# Molecular recognition of a bacterial UPF0102 protein by a minibinder

The target is the bacterial UPF0102 protein ACD_65C00206G0001.

Target sequence: MQNHGEKIAEKYLISLGYRILERNFRYKNWGEIDLICRYKNEFVFVEVRERNNLNFGRPEESVGREKFRKIARVARIYLSRNATDCDFRFEVVSIFNGKVYNLDTS

Starting binder sequence: QPERVTLDEVAAALEQMLAQYRDSDDFQAYLRGRRFRMRAAETGESFTISFDADGEMSLSGESDTVSLELALVAVAAMNDLASRFQ

Predicted complex (target, then binder):
Amino acid sequence: MQNHGEKIAEKYLISLGYRILERNFRYKNWGEIDLICRYKNEFVFVEVRERNNLNFGRPEESVGREKFRKIARVARIYLSRNATDCDFRFEVVSIFNGKVYNLDTS
Amino acid sequence: QPERVTLDEVAAALEQMLAQYRDSDDFQAYLRGRRFRMRAAETGESFTISFDADGEMSLSGESDTVSLELALVAVAAMNDLASRFQ
Repeated sequence: MQNHGEKIAEKYLISLGYRILERNFRYKNWGEIDLICRYKNEFVFVEVRERNNLNFGRPEESVGREKFRKIARVARIYLSRNATDCDFRFEVVSIFNGKVYNLDTS
Repeated sequence: QPERVTLDEVAAALEQMLAQYRDSDDFQAYLRGRRFRMRAAETGESFTISFDADGEMSLSGESDTVSLELALVAVAAMNDLASRFQ
């Protein structure tokens, strides 16, 4: 089930021409990818973060992130099962005070 | 009205945060040669975070300043990305 931030991020990405392929893709206990998309000739693996505050460089804020496994390993599993010749990239969609921001590979 | 910061200040904040991951071989390898665009969807404001083949970071944009909020979100987003490579 998608959370509120993931639904906002999905609508934003669709508005940019992304096609949503998977939601909350998980492989064993390695971790979960929030959204897997196709854009132009690439697979895009998206992490969605909804925040109420912003702290520079604070490691303690990633305590919950220790529950997530390396996303690159999960992405590789997905690619091996669904695509072989496409480029891929990671993107972070951040939602802060209802506003959408993204960090992507250009 | 929104507070602004220089790209040099953003770079310093990013370097401070990224220092936590200097020993992450997977993340350091991922960064080399990559460019990341940080963008505020509402305003279209953006800037680029570039890493050369040696891993040296530089920032560029249409202005030498960006909004403080975009800068803060950029540091948080890059930290989120880095944490996936541990």

All structures and outcomes described here are computed predictions rather than measurements, and real binding may differ.

## 1. Leu72 to Glu

Changing Leu72 to Glu in the binder's third helix is predicted to leave binding about the same. Leucine rests against target Leu54, and glutamate keeps that contact while also reaching target Phe56. The position seems to tolerate a charge without benefiting, and the starting design is retained.

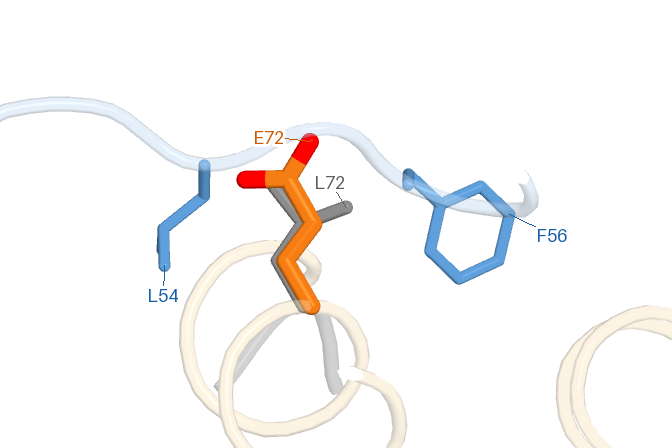
Binder Leu72 to Glu beside target Leu54 and Phe56, with the old side chain gray, the new one orange and target residues blue. These views use one predicted model apiece and draw its polar contacts as dashes; the discussion ignores those that don't recur across predictions.

## 2. Ala41 to Leu

Ala41 to Leu, in a binder loop, has little effect on predicted binding and is set aside. Both residues touch target Tyr12 and Val100 and form a backbone hydrogen bond with the latter. The larger side chain finds no new partner.

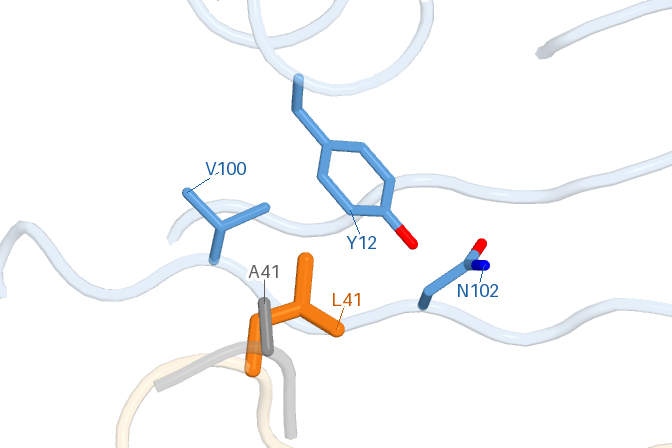
Binder Ala41 to Leu, with target Tyr12, Val100 and Asn102.

## 3. Ala41 to Gly

Predicted binding also holds steady with binder Ala41 to Gly. Packing against target Tyr12 and Val100 disappears, but the backbone hydrogen bond survives. Together with step 2, this suggests that the main chain matters more here than the side chain. Alanine stays.

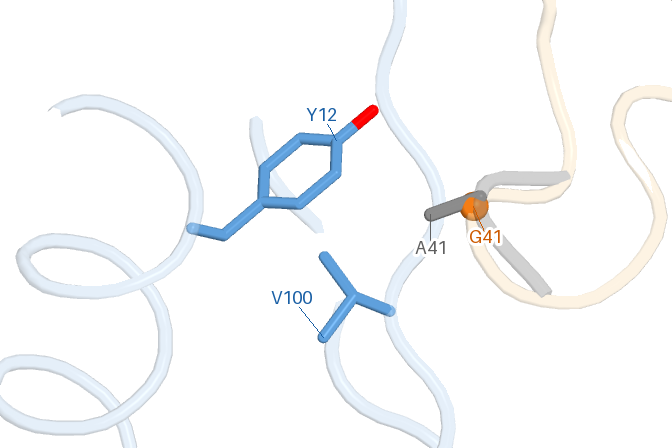
Binder Ala41 to Gly, with target Tyr12 and Val100.

## 4. Phe85 to Pro

At the end of the binder's third helix, Phe85 to Pro is predicted to diminish binding and is discarded. The aromatic ring lies against target Ala72 and Phe90, whereas proline makes no lasting contact. Binder Tyr30 also loses target Phe90, and binder Arg84 loses target Ile71, so the ring probably supports a wider cluster.

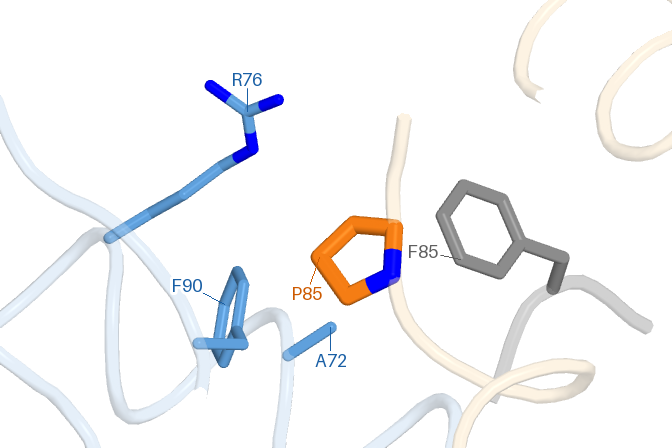
Binder Phe85 to Pro near target Ala72 and Phe90, with the old binder superimposed on the new pose.

## 5. Gln20 to Glu

Gln20 to Glu, in the binder's first helix, makes no appreciable difference to predicted binding. Glutamine only grazes target Pro59, and glutamate has no stable partner, consistent with a peripheral position. The starting sequence remains the best design so far.

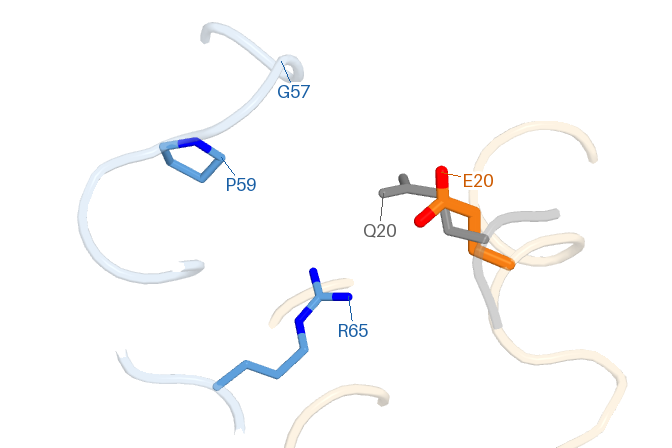
Binder Gln20 to Glu, with target Gly57, Pro59 and Arg65.

## 6. Met38 to Gln

In the binder's second strand, Met38 to Gln is predicted to boost binding. Methionine lies against target Tyr101, Asn102 and Leu103. Glutamine keeps only the Leu103 packing but adds a hydrogen bond to the backbone of Asn102. A flexible amide plausibly suits the polar backbone groups along this target strand. The mutation is carried forward.

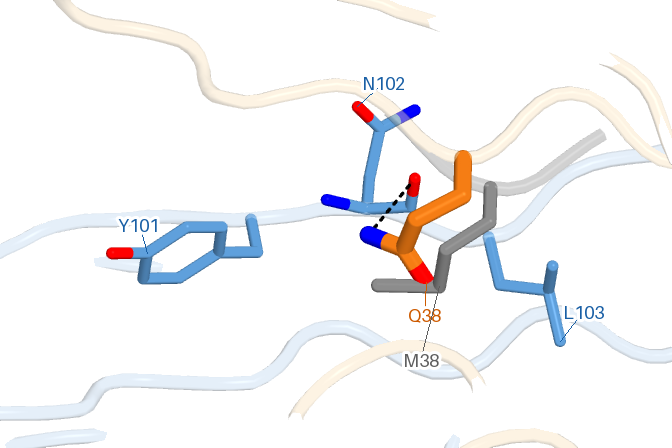
Binder Met38 to Gln, with target Tyr101, Asn102 and Leu103.

## 7. Val73 to Tyr

Val73 to Tyr, in the binder's third helix, is predicted to diminish binding relative to the best design so far. Valine touches target Leu54 and Tyr101, while tyrosine trades Leu54 for target Arg51 and Phe96. Binder Gln38 loses its hydrogen bond and packing, suggesting that the bulky ring disturbs the fit nearby. Valine is retained.

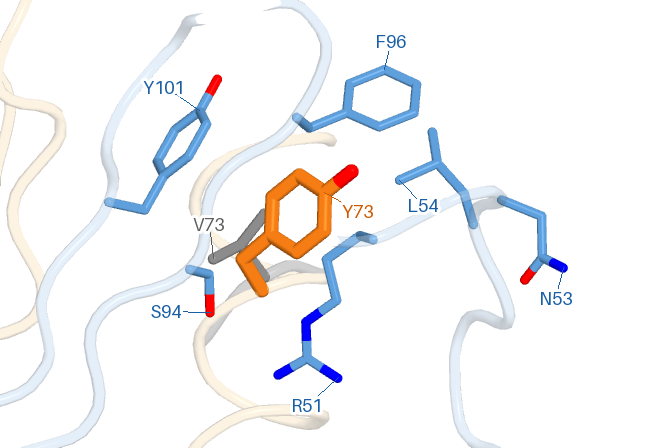
Binder Val73 to Tyr, with target Arg51, Leu54, Phe96 and Tyr101.

## 8. Val73 to Phe

Binder Val73 to Phe likewise diminishes predicted binding and is dropped. Phenylalanine keeps valine's partners and adds target Arg51, Phe56, Ser94 and Phe96. As with tyrosine, however, binder Gln38 loses its contacts and binder Val75 leaves target Phe56. The shared result points to bulk rather than tyrosine's hydroxyl: touching more residues need not mean fitting better.

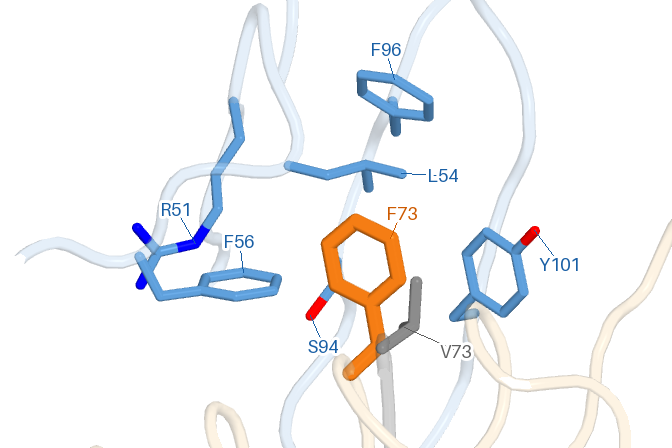
Binder Val73 to Phe, with target Arg51, Leu54, Phe56, Ser94, Phe96 and Tyr101.

## 9. Ala77 to Pro

Within the binder's third helix, Ala77 to Pro is predicted to diminish binding sharply. Both residues contact target Val92 and Leu103, but binder Tyr30 and Gln38 lose their partners. Proline lacks the backbone amide hydrogen that a regular helix needs, so distortion is a likely cause. Alanine remains.

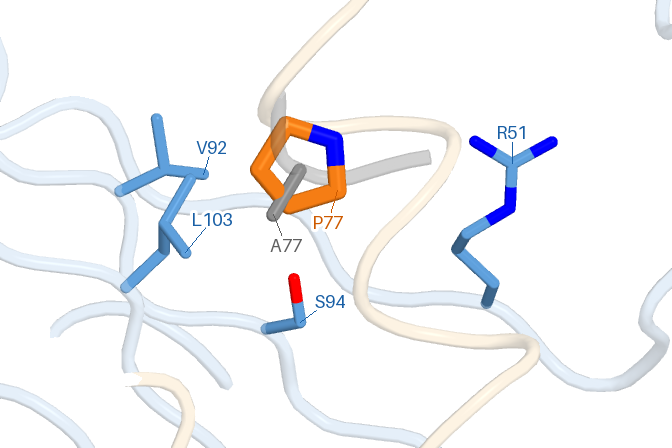
Binder Ala77 to Pro, with target Val92 and Leu103.

## 10. Arg37 to Phe

Predicted binding is essentially unchanged by Arg37 to Phe in the binder's second strand. The backbone hydrogen bond to target Asp104 persists, and the ring adds contacts with target Thr105 and Ser106. Packing against this end of the target apparently offers little, and the mutation is not kept.

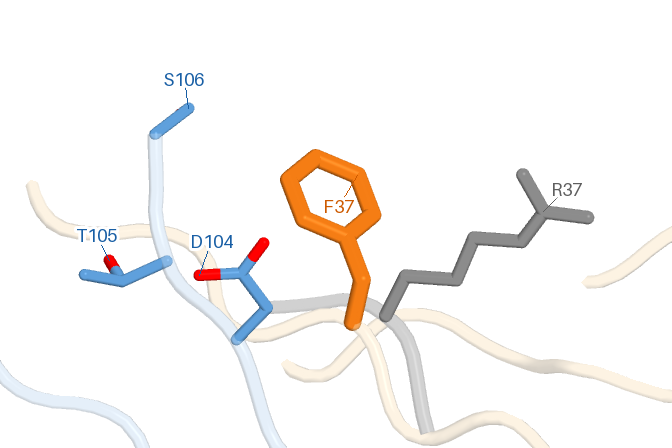
Binder Arg37 to Phe, with target Asp104, Thr105 and Ser106.

## 11. Gln38 to Tyr

On the same binder strand, Gln38 to Tyr is predicted to diminish binding greatly. Tyrosine still touches target Leu103 but gives up the hydrogen bond to target Asn102. Binder Ala77 and Met78 also lose contact with Leu103, as though the ring crowds the helix away. Glutamine stays.

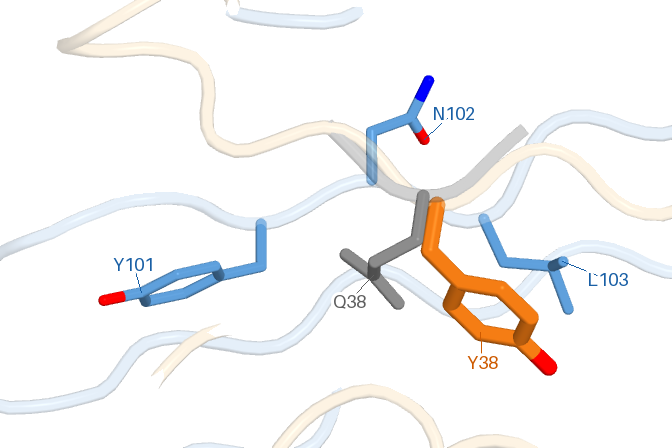
Binder Gln38 to Tyr, with target Tyr101, Asn102 and Leu103.

## 12. Arg84 to Lys

Arg84 to Lys, late in the binder's third helix, is predicted to be neutral for binding and is not adopted. Both residues lie against target Glu47 and Ile71 and form a salt bridge with the glutamate. Lysine avoids a close approach to the positive target Arg49 and gains a backbone hydrogen bond with Ile71, without evident benefit.

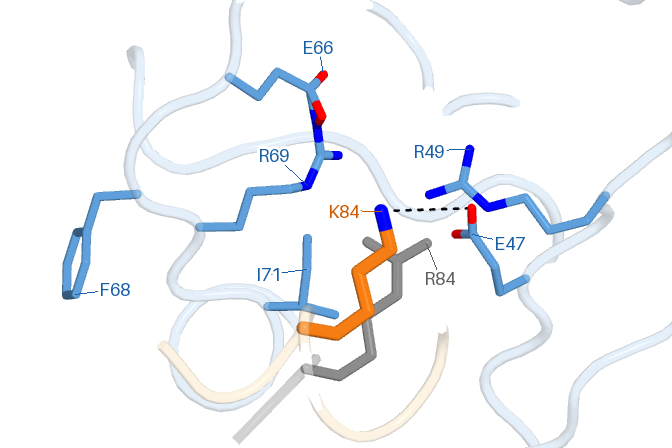
Binder Arg84 to Lys, with target Glu47, Arg49 and Ile71.

## 13. Glu69 to Ser

A boost in binding is predicted for Glu69 to Ser, early in the binder's third helix. Glutamate forms a salt bridge with target Lys99, hydrogen-bonds to target Tyr101 and touches both that ring and target Phe96. Serine keeps only the Phe96 contact, so its own interactions do not explain the gain.

The smaller residue may let the helix settle differently: binder Ala71, Leu72 and Val73 gain contacts with target Phe56, Asn55 and Phe96, respectively, although Val73 leaves target Leu54. Ser69 joins Gln38 in the best design so far.

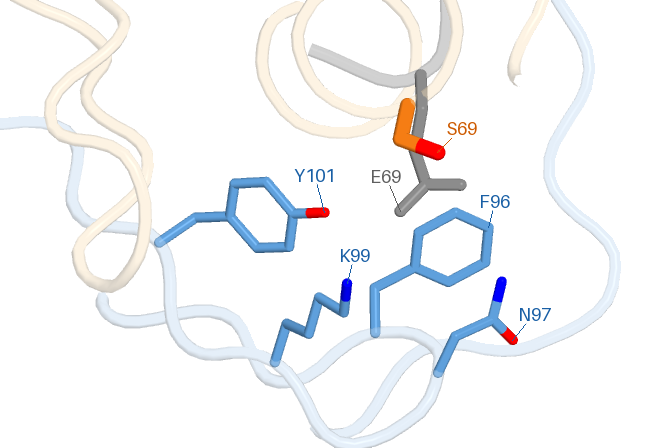
Binder Glu69 to Ser, with target Phe96, Lys99 and Tyr101.

## 14. Asp80 to Tyr

Changing Asp80 to Tyr in the binder's third helix is predicted to diminish binding. Aspartate forms salt bridges with target Arg49 and Arg51, despite lying near the negative target Glu47 and Glu60. Tyrosine rests against Glu47 and Arg49 but forms neither bridge. The attraction probably outweighs the repulsion, and aspartate is kept.

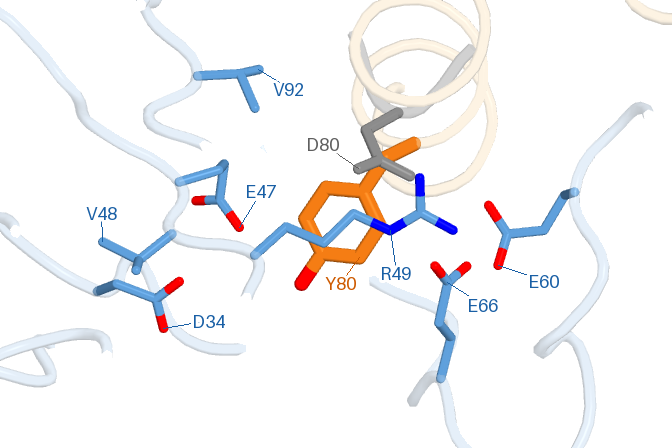
Binder Asp80 to Tyr, with target Glu47, Arg49 and Glu60.

## 15. Val73 to Glu

Binder Val73 to Glu strongly diminishes predicted binding and is rejected. Glutamate preserves valine's contacts with target Phe96 and Tyr101 and even adds salt bridges to target Arg49 and Arg51. Yet binder Ala13 and Ala71 lose target Phe56, and binder Ser69 loses Phe96. A larger residue again seems to upset the surrounding fit, perhaps with the added cost of partly burying a charge.

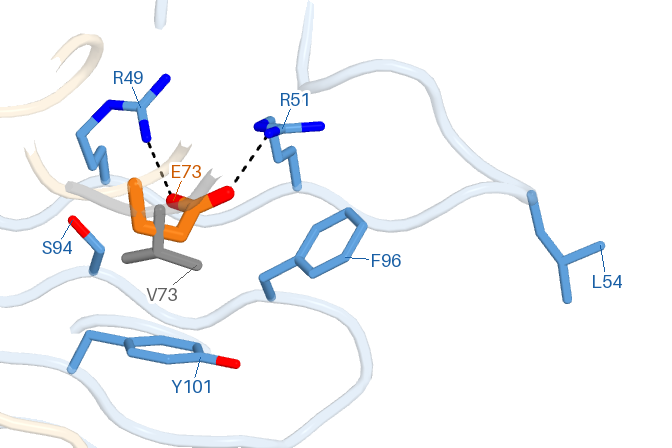
Binder Val73 to Glu, with target Arg49, Arg51, Phe96 and Tyr101.

## 16. Arg84 to Met

Arg84 to Met, in the binder's third helix, is predicted to boost binding and is carried forward. At this stage, arginine offers only a salt bridge to target Glu47. Methionine instead nestles against target Glu47, Ile71 and Phe90, and its backbone hydrogen-bonds to that of target Ala72. Since lysine brings no gain, this partly nonpolar site appears to prefer an uncharged, flexible chain.

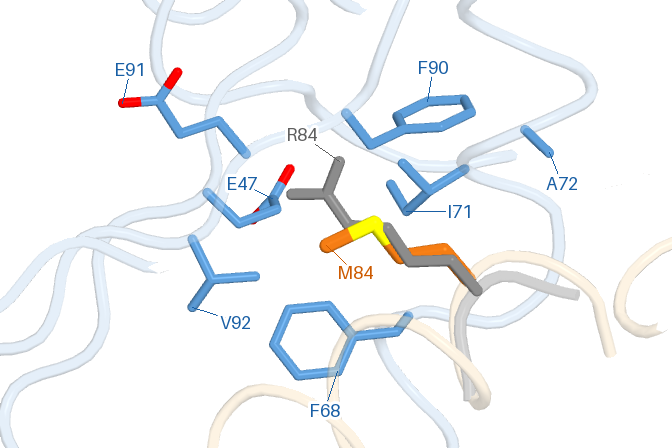
Binder Arg84 to Met, with target Glu47, Ile71, Ala72 and Phe90.

## 17. Ala71 to Leu

With Ala71 to Leu in the binder's third helix, predicted binding stays about level. Alanine only brushes target Phe56, and leucine finds no steady partner. Binder Gln38 recovers contacts with target Asn102 and Leu103 that have lapsed by this stage, while binder Ala13, Leu72 and Ser83 lose packing. These shifts may cancel, and alanine is retained.

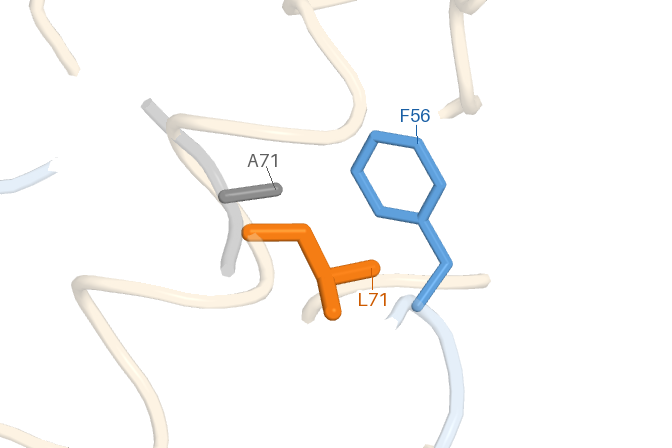
Binder Ala71 to Leu, with target Phe56.

## The final design and the target's preferences

The best design overall comes from step 16 and combines Met38 to Gln, Glu69 to Ser and Arg84 to Met. Together they are predicted to boost binding greatly over the start, with a confidently modelled interface.

Final binder sequence: QPERVTLDEVAAALEQMLAQYRDSDDFQAYLRGRRFRQRAAETGESFTISFDADGEMSLSGESDTVSLSLALVAVAAMNDLASMFQ

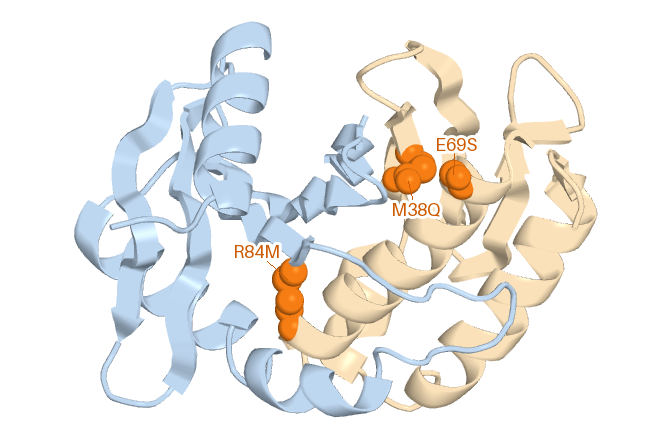
The final complex, with the target pale blue, the binder pale orange and the side chains that differ from the start as orange spheres.

The predictions favor a binder that pairs a strand with the target and lays a helix alongside. Binder positions 35, 37, 39 and 41 supply backbone hydrogen bonds to the target stretch from Val100 to Ser106, and positions 37 and 41 tolerate the substitutions tried. Position 38 favors glutamine over methionine and especially tyrosine, although its hydrogen bond is absent from the final model and may not fully explain the preference.

Along the binder helix, the favored residues are a small serine at 69 and a compact valine at 73 beside target Phe96, alanine at 77 against target Val92 and Leu103, and a negative aspartate at 80 facing target Arg49 and Arg51. Nonpolar binder Leu81, Met84 and Phe85 join binder Tyr30 around target Phe90.

The predictions disfavor proline at binder positions 77 and 85, aromatic rings at 38, 73 and 80, and glutamate at 73. They favor preserving the surrounding fit over adding contacts or salt bridges at its expense.